The target is a protein-tyrosine-phosphatase from Gammaproteobacteria: MFNNILVVCIGNICRSPIGEEILKQALPAKNVTSAGLGALVDKPADENSVTVSANNNLDLTNHVARQITTKMIADNDLILVMEKGHIDAITKLAPAARGKTMLYGHWINKEIPDPYKQSLEAFEHVYGLIDKSAKEWIKRL

The starting design is a 64-residue minibinder: DEKKKKIKKIEKILEAIYKIIIILFEMAAKVPTPEEREKYMAKIRIYWREYERIEKKLRELKKQ

Co-folded model of the target and the binder:
Amino acid sequence: MFNNILVVCIGNICRSPIGEEILKQALPAKNVTSAGLGALVDKPADENSVTVSANNNLDLTNHVARQITTKMIADNDLILVMEKGHIDAITKLAPAARGKTMLYGHWINKEIPDPYKQSLEAFEHVYGLIDKSAKEWIKRL
Amino acid sequence: DEKKKKIKKIEKILEAIYKIIIILFEMAAKVPTPEEREKYMAKIRIYWREYERIEKKLRELKKQ
Repeated sequence: MFNNILVVCIGNICRSPIGEEILKQALPAKNVTSAGLGALVDKPADENSVTVSANNNLDLTNHVARQITTKMIADNDLILVMEKGHIDAITKLAPAARGKTMLYGHWINKEIPDPYKQSLEAFEHVYGLIDKSAKEWIKRL
Repeated sequence: DEKKKKIKKIEKILEAIYKIIIILFEMAAKVPTPEEREKYMAKIRIYWREYERIEKKLRELKKQ
């Protein structure tokens, strides 16, 4: 079965917690998780990510950031990353994983920029890109 | 040389497999039910495993 989906950004506090939760809610039969390439391990989701998600009926308050491992990469059927450079980082860690690694924004032809330390408006924009991207993935998964 | 030519051929095969996976995801979006999408997901999983197998062989060839 095609069940395990890993959503990846750098810190695992701004982008991937949002991407994880949207897919998890829409696809209850899937096992959706997230991790970071340079994670702020054990930190909660960014305050602005929590705020923008709550305004859209998503609860990120239980999120705990974690560092990506090669075991996580191996255990997942699909790896969704935010930027093209993240594909390169995954490939460096686990070269065979390139075949199951795609941009979260692949179907809308966009990378999802990092809003870290930016305004709430930047987080709102990023939320919109993640939501639009997730809607396309939901059609396929 | 022959090693370099073999490497390029294998890289082309990997690219083709990845393109097939993308096409299968596109086809999955056109069917209305999770049950019908599962046929495409099963095919995607087969091509991923093939991708992994071939990529590992490529990396071993490059180390020679």

Two binder helices lie across the site. The first faces a largely hydrophobic patch formed by the target's Phe2, Met102, Trp107 and Trp137, with Arg140 alongside. The second runs from the target's Met1, past Asp77 and Leu78, to the stretch from Pro95 to Lys100. All structures and effects on binding here are a model's predictions, and none has been measured.

True or false: compared with the starting design, Met41Lys/Ala42Arg changes binding very little? False; predicted binding improves. On the second helix, Met41 rests only against target Phe2. Lys41 keeps that contact and reaches both ends of the target chain, hydrogen bonding to the backbones of Met1 and Leu141, despite the like charge of target Lys30 nearby. Arg42 adds packing on Met1, although binder Arg45 gives up its hydrogen bond there. Either replacement could be responsible, and both pass into the best design so far, the incumbent.

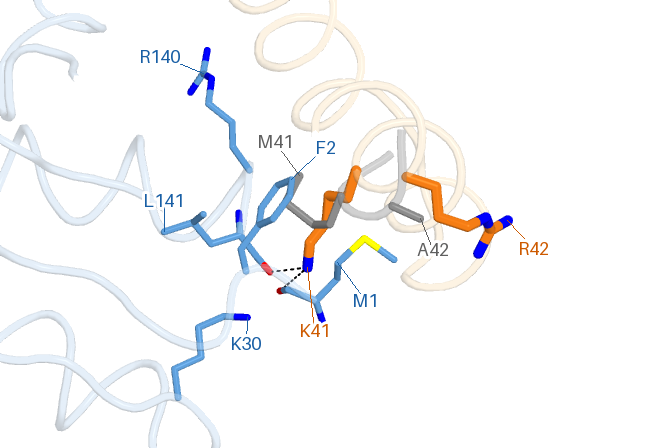
Met41Lys/Ala42Arg beside target Met1, Phe2, Lys30 and Leu141, with old side chains in gray, new ones in orange and target residues in blue. Here and below, any dashes link polar atoms that lie close in one sampled model; the text follows the consensus of the predictions, so the two can differ.

Does Arg42Ser/Glu55Asp enhance binding? No, predicted binding falls sharply. Both second-helix side chains get shorter. Ser42 hardly reaches target Met1, while Asp55 only grazes Pro95 and Ala96 and lacks the hydrogen bond Glu55 makes to the Ala96 backbone. Lost reach at either position could explain the drop.

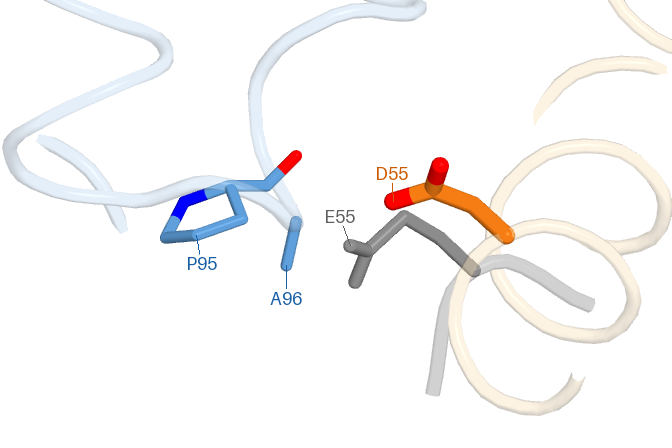
Glu55Asp with target Pro95 and Ala96.

Which way does Ile22Val move binding? Neither way appreciably, in the prediction. Valine is one carbon smaller but sits against the same target residues, His106 and Trp107, so that carbon seems dispensable on the first helix. The incumbent keeps Ile22.

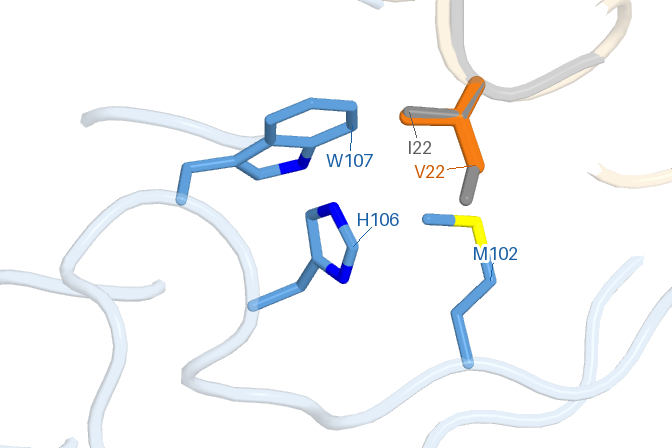
Ile22Val with target Met102, His106 and Trp107.

True or false: Ala28Ile makes little difference? False; modelled binding improves. Ala28, on the first helix, only brushes target Lys139 and Arg140, whereas isoleucine packs against Arg140. An arginine has a hydrocarbon stem beneath its charged tip, which plausibly suits a larger nonpolar neighbor. Binder Arg45 also gains contact with target Phe2. Ile28 joins Lys41 and Arg42 in the incumbent.

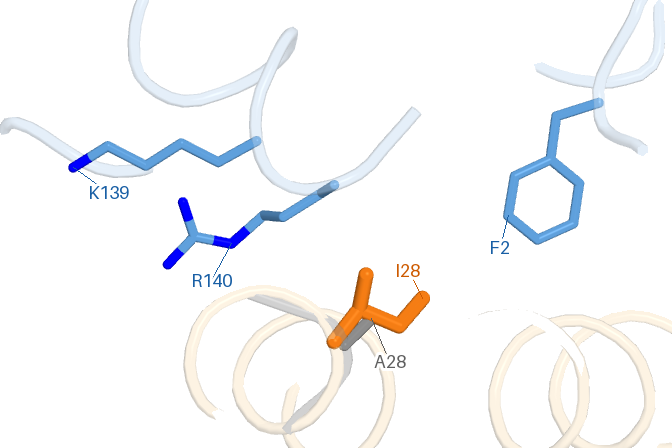
Ala28Ile with target Phe2, Lys139 and Arg140.

Does Trp48Tyr/Glu55Asp strengthen binding? No, it is predicted to weaken it. In the middle of the second helix, Trp48 spans target Phe2, Asp77, Leu78 and Lys100 and hydrogen bonds to the Gly99 backbone. The smaller tyrosine loses Asp77, Leu78 and that bond, and binder Arg45 loses its salt bridge to Asp77. Asp55 keeps the glutamate's contacts this time, but that does not clear it of blame.

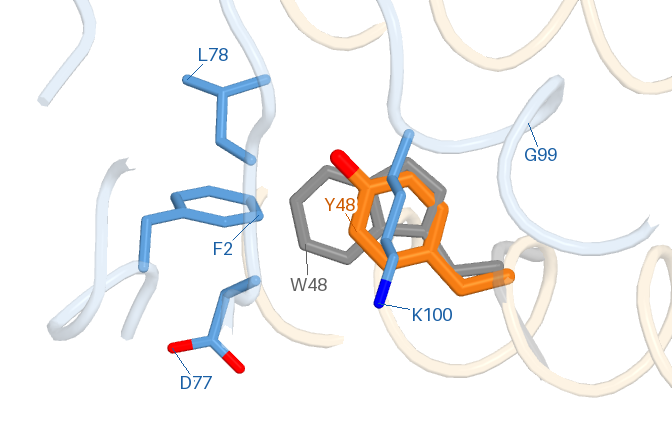
Trp48Tyr with target Phe2, Asp77, Leu78, Gly99 and Lys100.

In which direction does Ile28Leu/Tyr51Gln shift binding? Steeply downward, by prediction. Leu28 still leans on target Arg140. On the second helix, Tyr51 covers target Arg98 and Gly99, but glutamine touches only Gly99, and binder Tyr18 loses its hold on both. That makes the missing ring the likelier cause, though this pair cannot establish it.

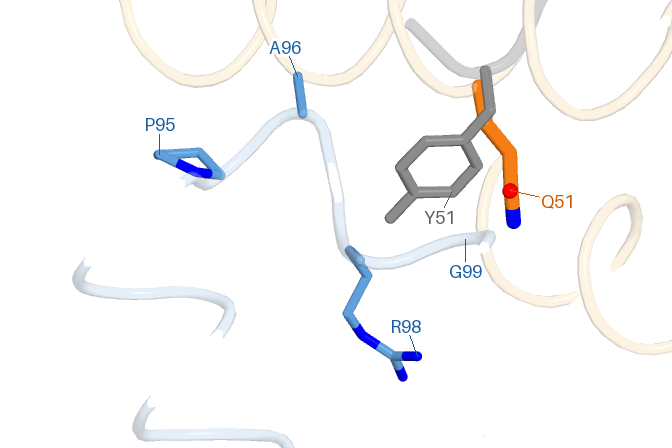
Tyr51Gln with target Pro95, Ala96, Arg98 and Gly99.

True or false: Lys41Ile/Glu55Ala leaves binding much as it is? False; computed binding deteriorates greatly. Ile41 still meets target Met1 and Phe2 but no longer reaches Leu141, and Ala55 retains only packing on target Ala96. Each nonpolar side chain gives up a hydrogen bond to the target backbone, and both losses may count.

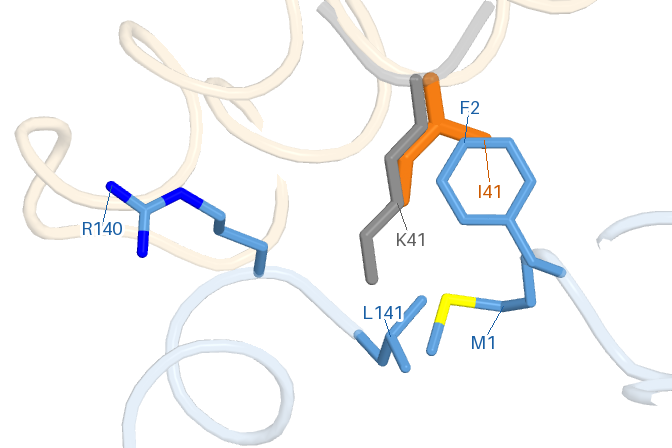
Lys41Ile with target Met1, Phe2, Arg140 and Leu141.

Does Trp48Gln enhance binding? No, predicted binding is essentially unaltered. Of the tryptophan's broad footprint, glutamine keeps only target Lys100. Its neighbors may compensate, since binder Ile21, Phe25 and Arg45 pick up packing on target Gly99, Leu78 and Asp77, respectively. The large ring thus looks optional, which casts some suspicion on Asp55 in the Trp48Tyr/Glu55Asp trial. The incumbent retains Trp48.

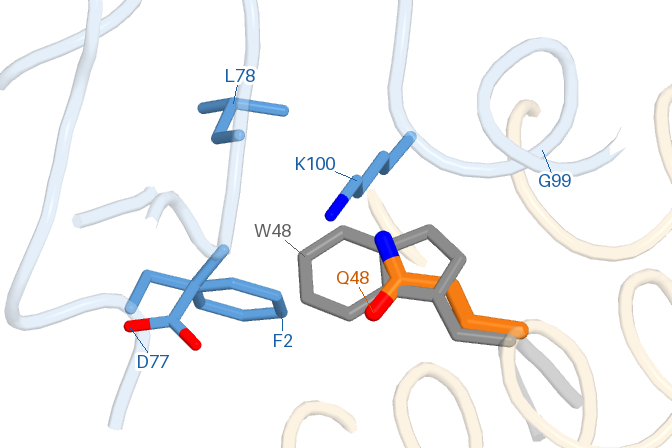
Trp48Gln with target Phe2, Asp77, Leu78, Gly99 and Lys100.

Which way does binding go with Arg42Ile/Glu55Tyr? Downward, in the model. Ile42 makes only glancing contact with target Met1. Tyr55 lies against target Pro95 and Ala96 but lacks the backbone hydrogen bond, and binder Glu52 slips off Ala96. Bulk does not seem to substitute for these long, charged side chains, though their separate shares are unknown.

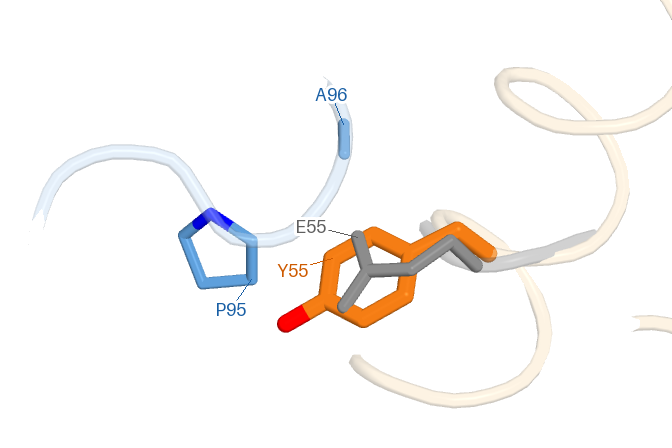
Glu55Tyr with target Pro95 and Ala96.

True or false: Tyr51Ala has little effect? False; predicted binding suffers badly. Alanine makes no lasting contact where the ring covered target Arg98 and Gly99. Binder Tyr18 also loses its hydrogen bonds to target Arg98 and the Thr101 backbone, along with its packing on Met102. This lone replacement suggests that Tyr51 both covers the target and braces Tyr18 on the other helix, which fits the glutamine result too.

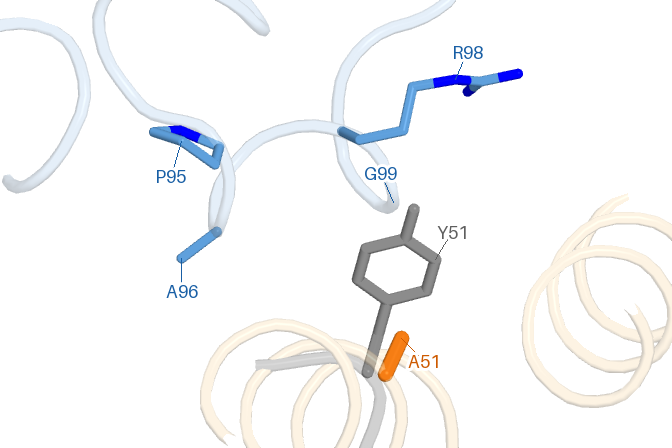
Tyr51Ala with target Pro95, Ala96, Arg98 and Gly99.

Does Glu52Ala improve binding? No, the prediction hardly moves. Glu52 rests against target Ala96 without a hydrogen bond or salt bridge, and alanine only skims it. That contact appears to be worth little, even right next to Tyr51. The incumbent stands.

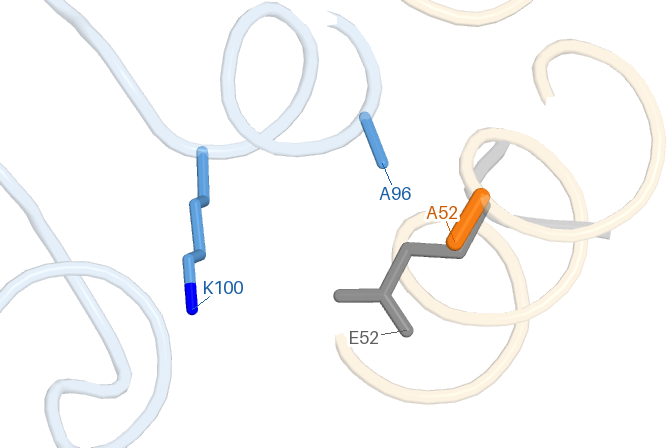
Glu52Ala with target Ala96 and Lys100.

In which direction does Phe25His/Ile44Leu take binding? Far downward, as modelled. Phe25, on the first helix, sits amid target Phe2, Met102, Trp107, Trp137 and Arg140. The smaller, more polar histidine packs only against the two tryptophans, and binder Tyr18 and Lys41 also shed contacts. Leu44 touches target Phe2 just as isoleucine does, so a poorly filled hydrophobic patch is the likelier explanation.

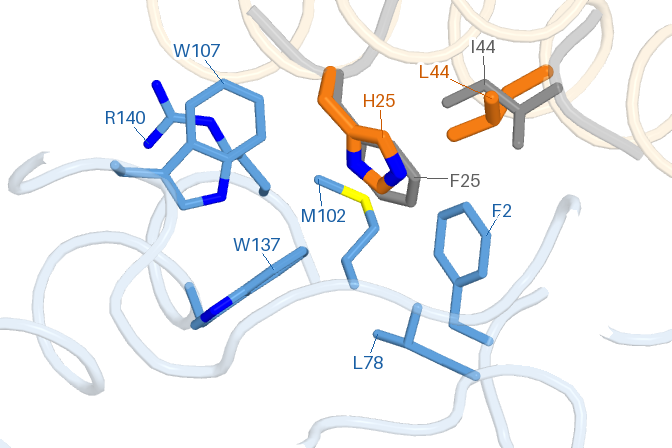
Phe25His/Ile44Leu with target Phe2, Met102, Trp107, Trp137 and Arg140.

True or false: Phe25Leu/Glu26Gln changes binding very little? False; the predicted loss is large. Leucine keeps most of the ring's partners but stops packing on target Arg140. Next door, neutral Gln26 hydrogen bonds to Arg140 where Glu26 forms a salt bridge, and binder Arg45 loses its bridge to target Asp77. A looser grip on Arg140 may be the cause, with either replacement contributing.

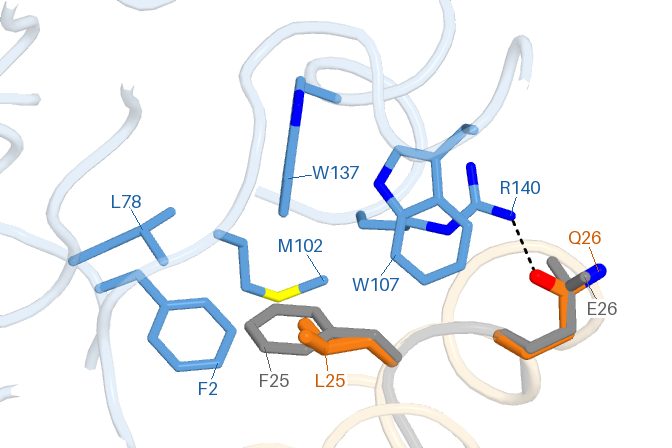
Phe25Leu/Glu26Gln with target Phe2, Met102, Trp107, Trp137 and Arg140.

Does Phe25Lys/Arg45Asn enhance binding? No, it greatly reduces predicted binding. The binder adopts a different pose, in which neither new residue keeps contact with the target. Lysine would bring a charge into the hydrophobic patch, and asparagine cannot reproduce Arg45's salt bridge to target Asp77. Either could unseat the original arrangement.

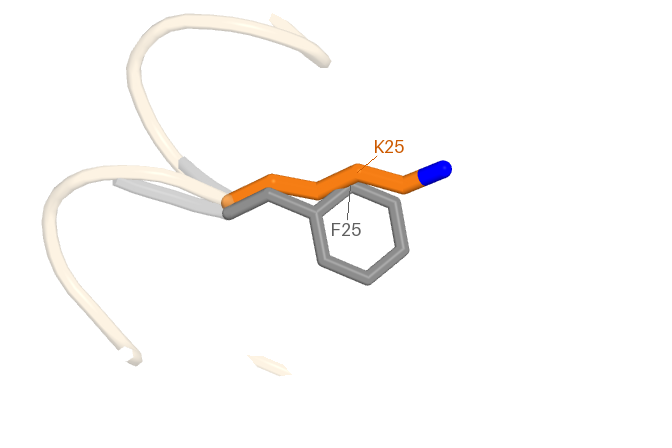
Phe25Lys, with the old binder laid onto the new pose and no target residue close enough to draw.

Which way does Lys9Arg shift binding? There is no clear predicted shift. This first-helix position makes no sustained target contact with either side chain, and the charge is conserved. Binder Arg45's salt bridge to target Asp77 disappears without evident cost, so that bridge may not be essential. The incumbent keeps Lys9.

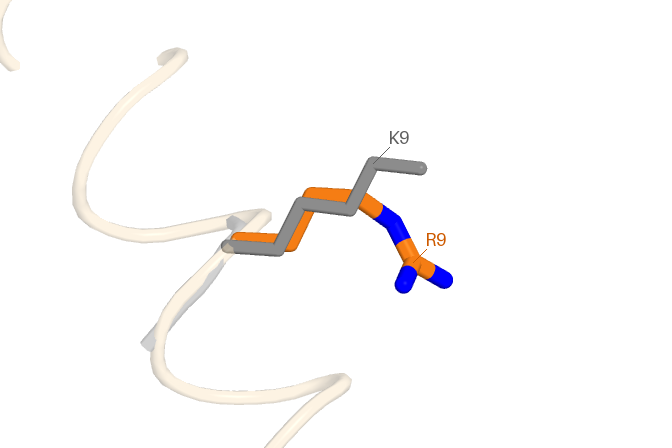
Lys9Arg, with no target residue close enough to draw.

True or false: Phe25Lys/Arg37Tyr leaves binding about the same? False; the variant is predicted to bind far worse. The model cannot place it with confidence, so there are no new contacts to interpret. Arg37, on the second helix, only grazes target Lys139 in the incumbent, making a charge in place of the well-surrounded Phe25 the more plausible cause.

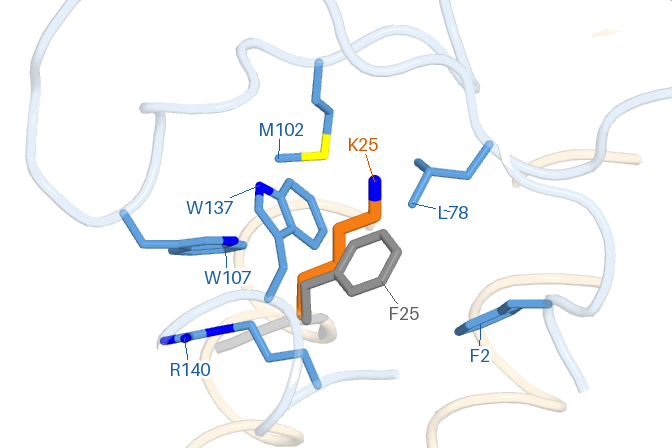
Phe25Lys, with the variant laid onto the earlier design's pose, among target Phe2, Met102, Trp107, Trp137 and Arg140.

Does Lys41Ile/Arg45Phe strengthen binding? No, computed binding drops sharply. Ile41 again loses target Leu141 and its backbone hydrogen bond. Phe45 packs on target Met1, Phe2 and Asp77 but offers the aspartate no countercharge, and binder Arg42 comes away from Met1. This corner of the target seems to prefer long side chains with polar tips to purely hydrophobic ones.

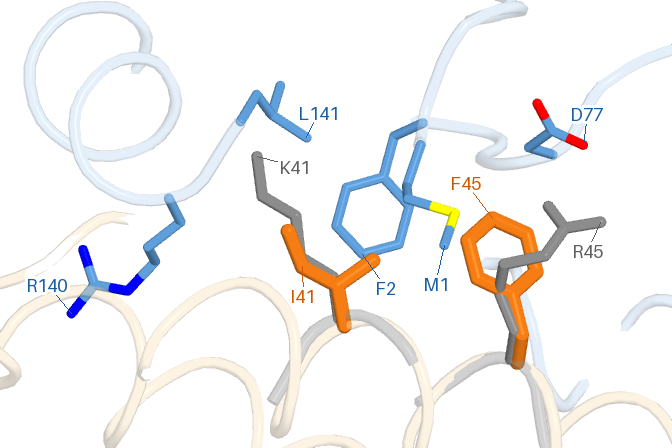
Lys41Ile/Arg45Phe with target Met1, Phe2, Asp77, Arg140 and Leu141.

The best design overall carries Ala28Ile/Met41Lys/Ala42Arg. It has a confidently modelled interface and is predicted to bind better than the start: DEKKKKIKKIEKILEAIYKIIIILFEMIAKVPTPEEREKYKRKIRIYWREYERIEKKLRELKKQ

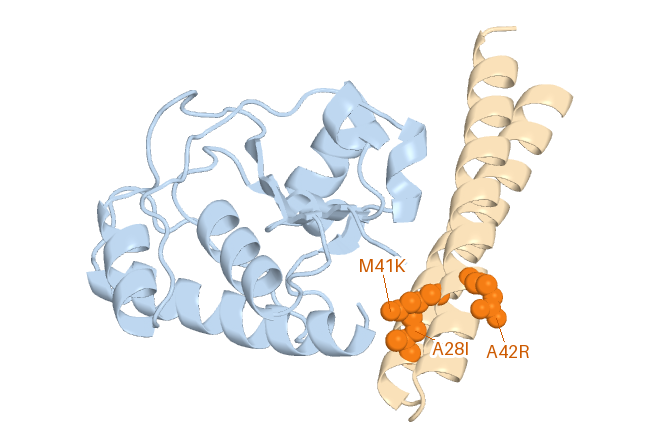
The whole final complex, with the target in pale blue, the binder in pale orange and side chains that differ from the start as orange spheres.

The predictions favor a binder built around two aromatic positions. Tyr51 covers target Arg98 and Gly99 and appears to support the hydrogen bonds of binder Tyr18. Phe25 fills the patch formed by target Phe2, Met102, Trp107 and Trp137; every variant lacking it fares far worse, though each carries a second replacement.

Around that core, the predictions favor nonpolar Ile28 against target Arg140, and long, basic Lys41 and Arg42 at the target's chain ends. Evidence from paired replacements also supports keeping Glu55 for the target's Ala96 backbone and, more tentatively, Glu26 and Arg45 opposite target Arg140 and Asp77. The binder tolerates Arg9, Val22, Gln48 or Ala52 individually. The changes to avoid are removing the ring at 51, putting a smaller or charged residue at 25, and trading the long polar side chains at 41, 42 and 55 for short or hydrophobic ones.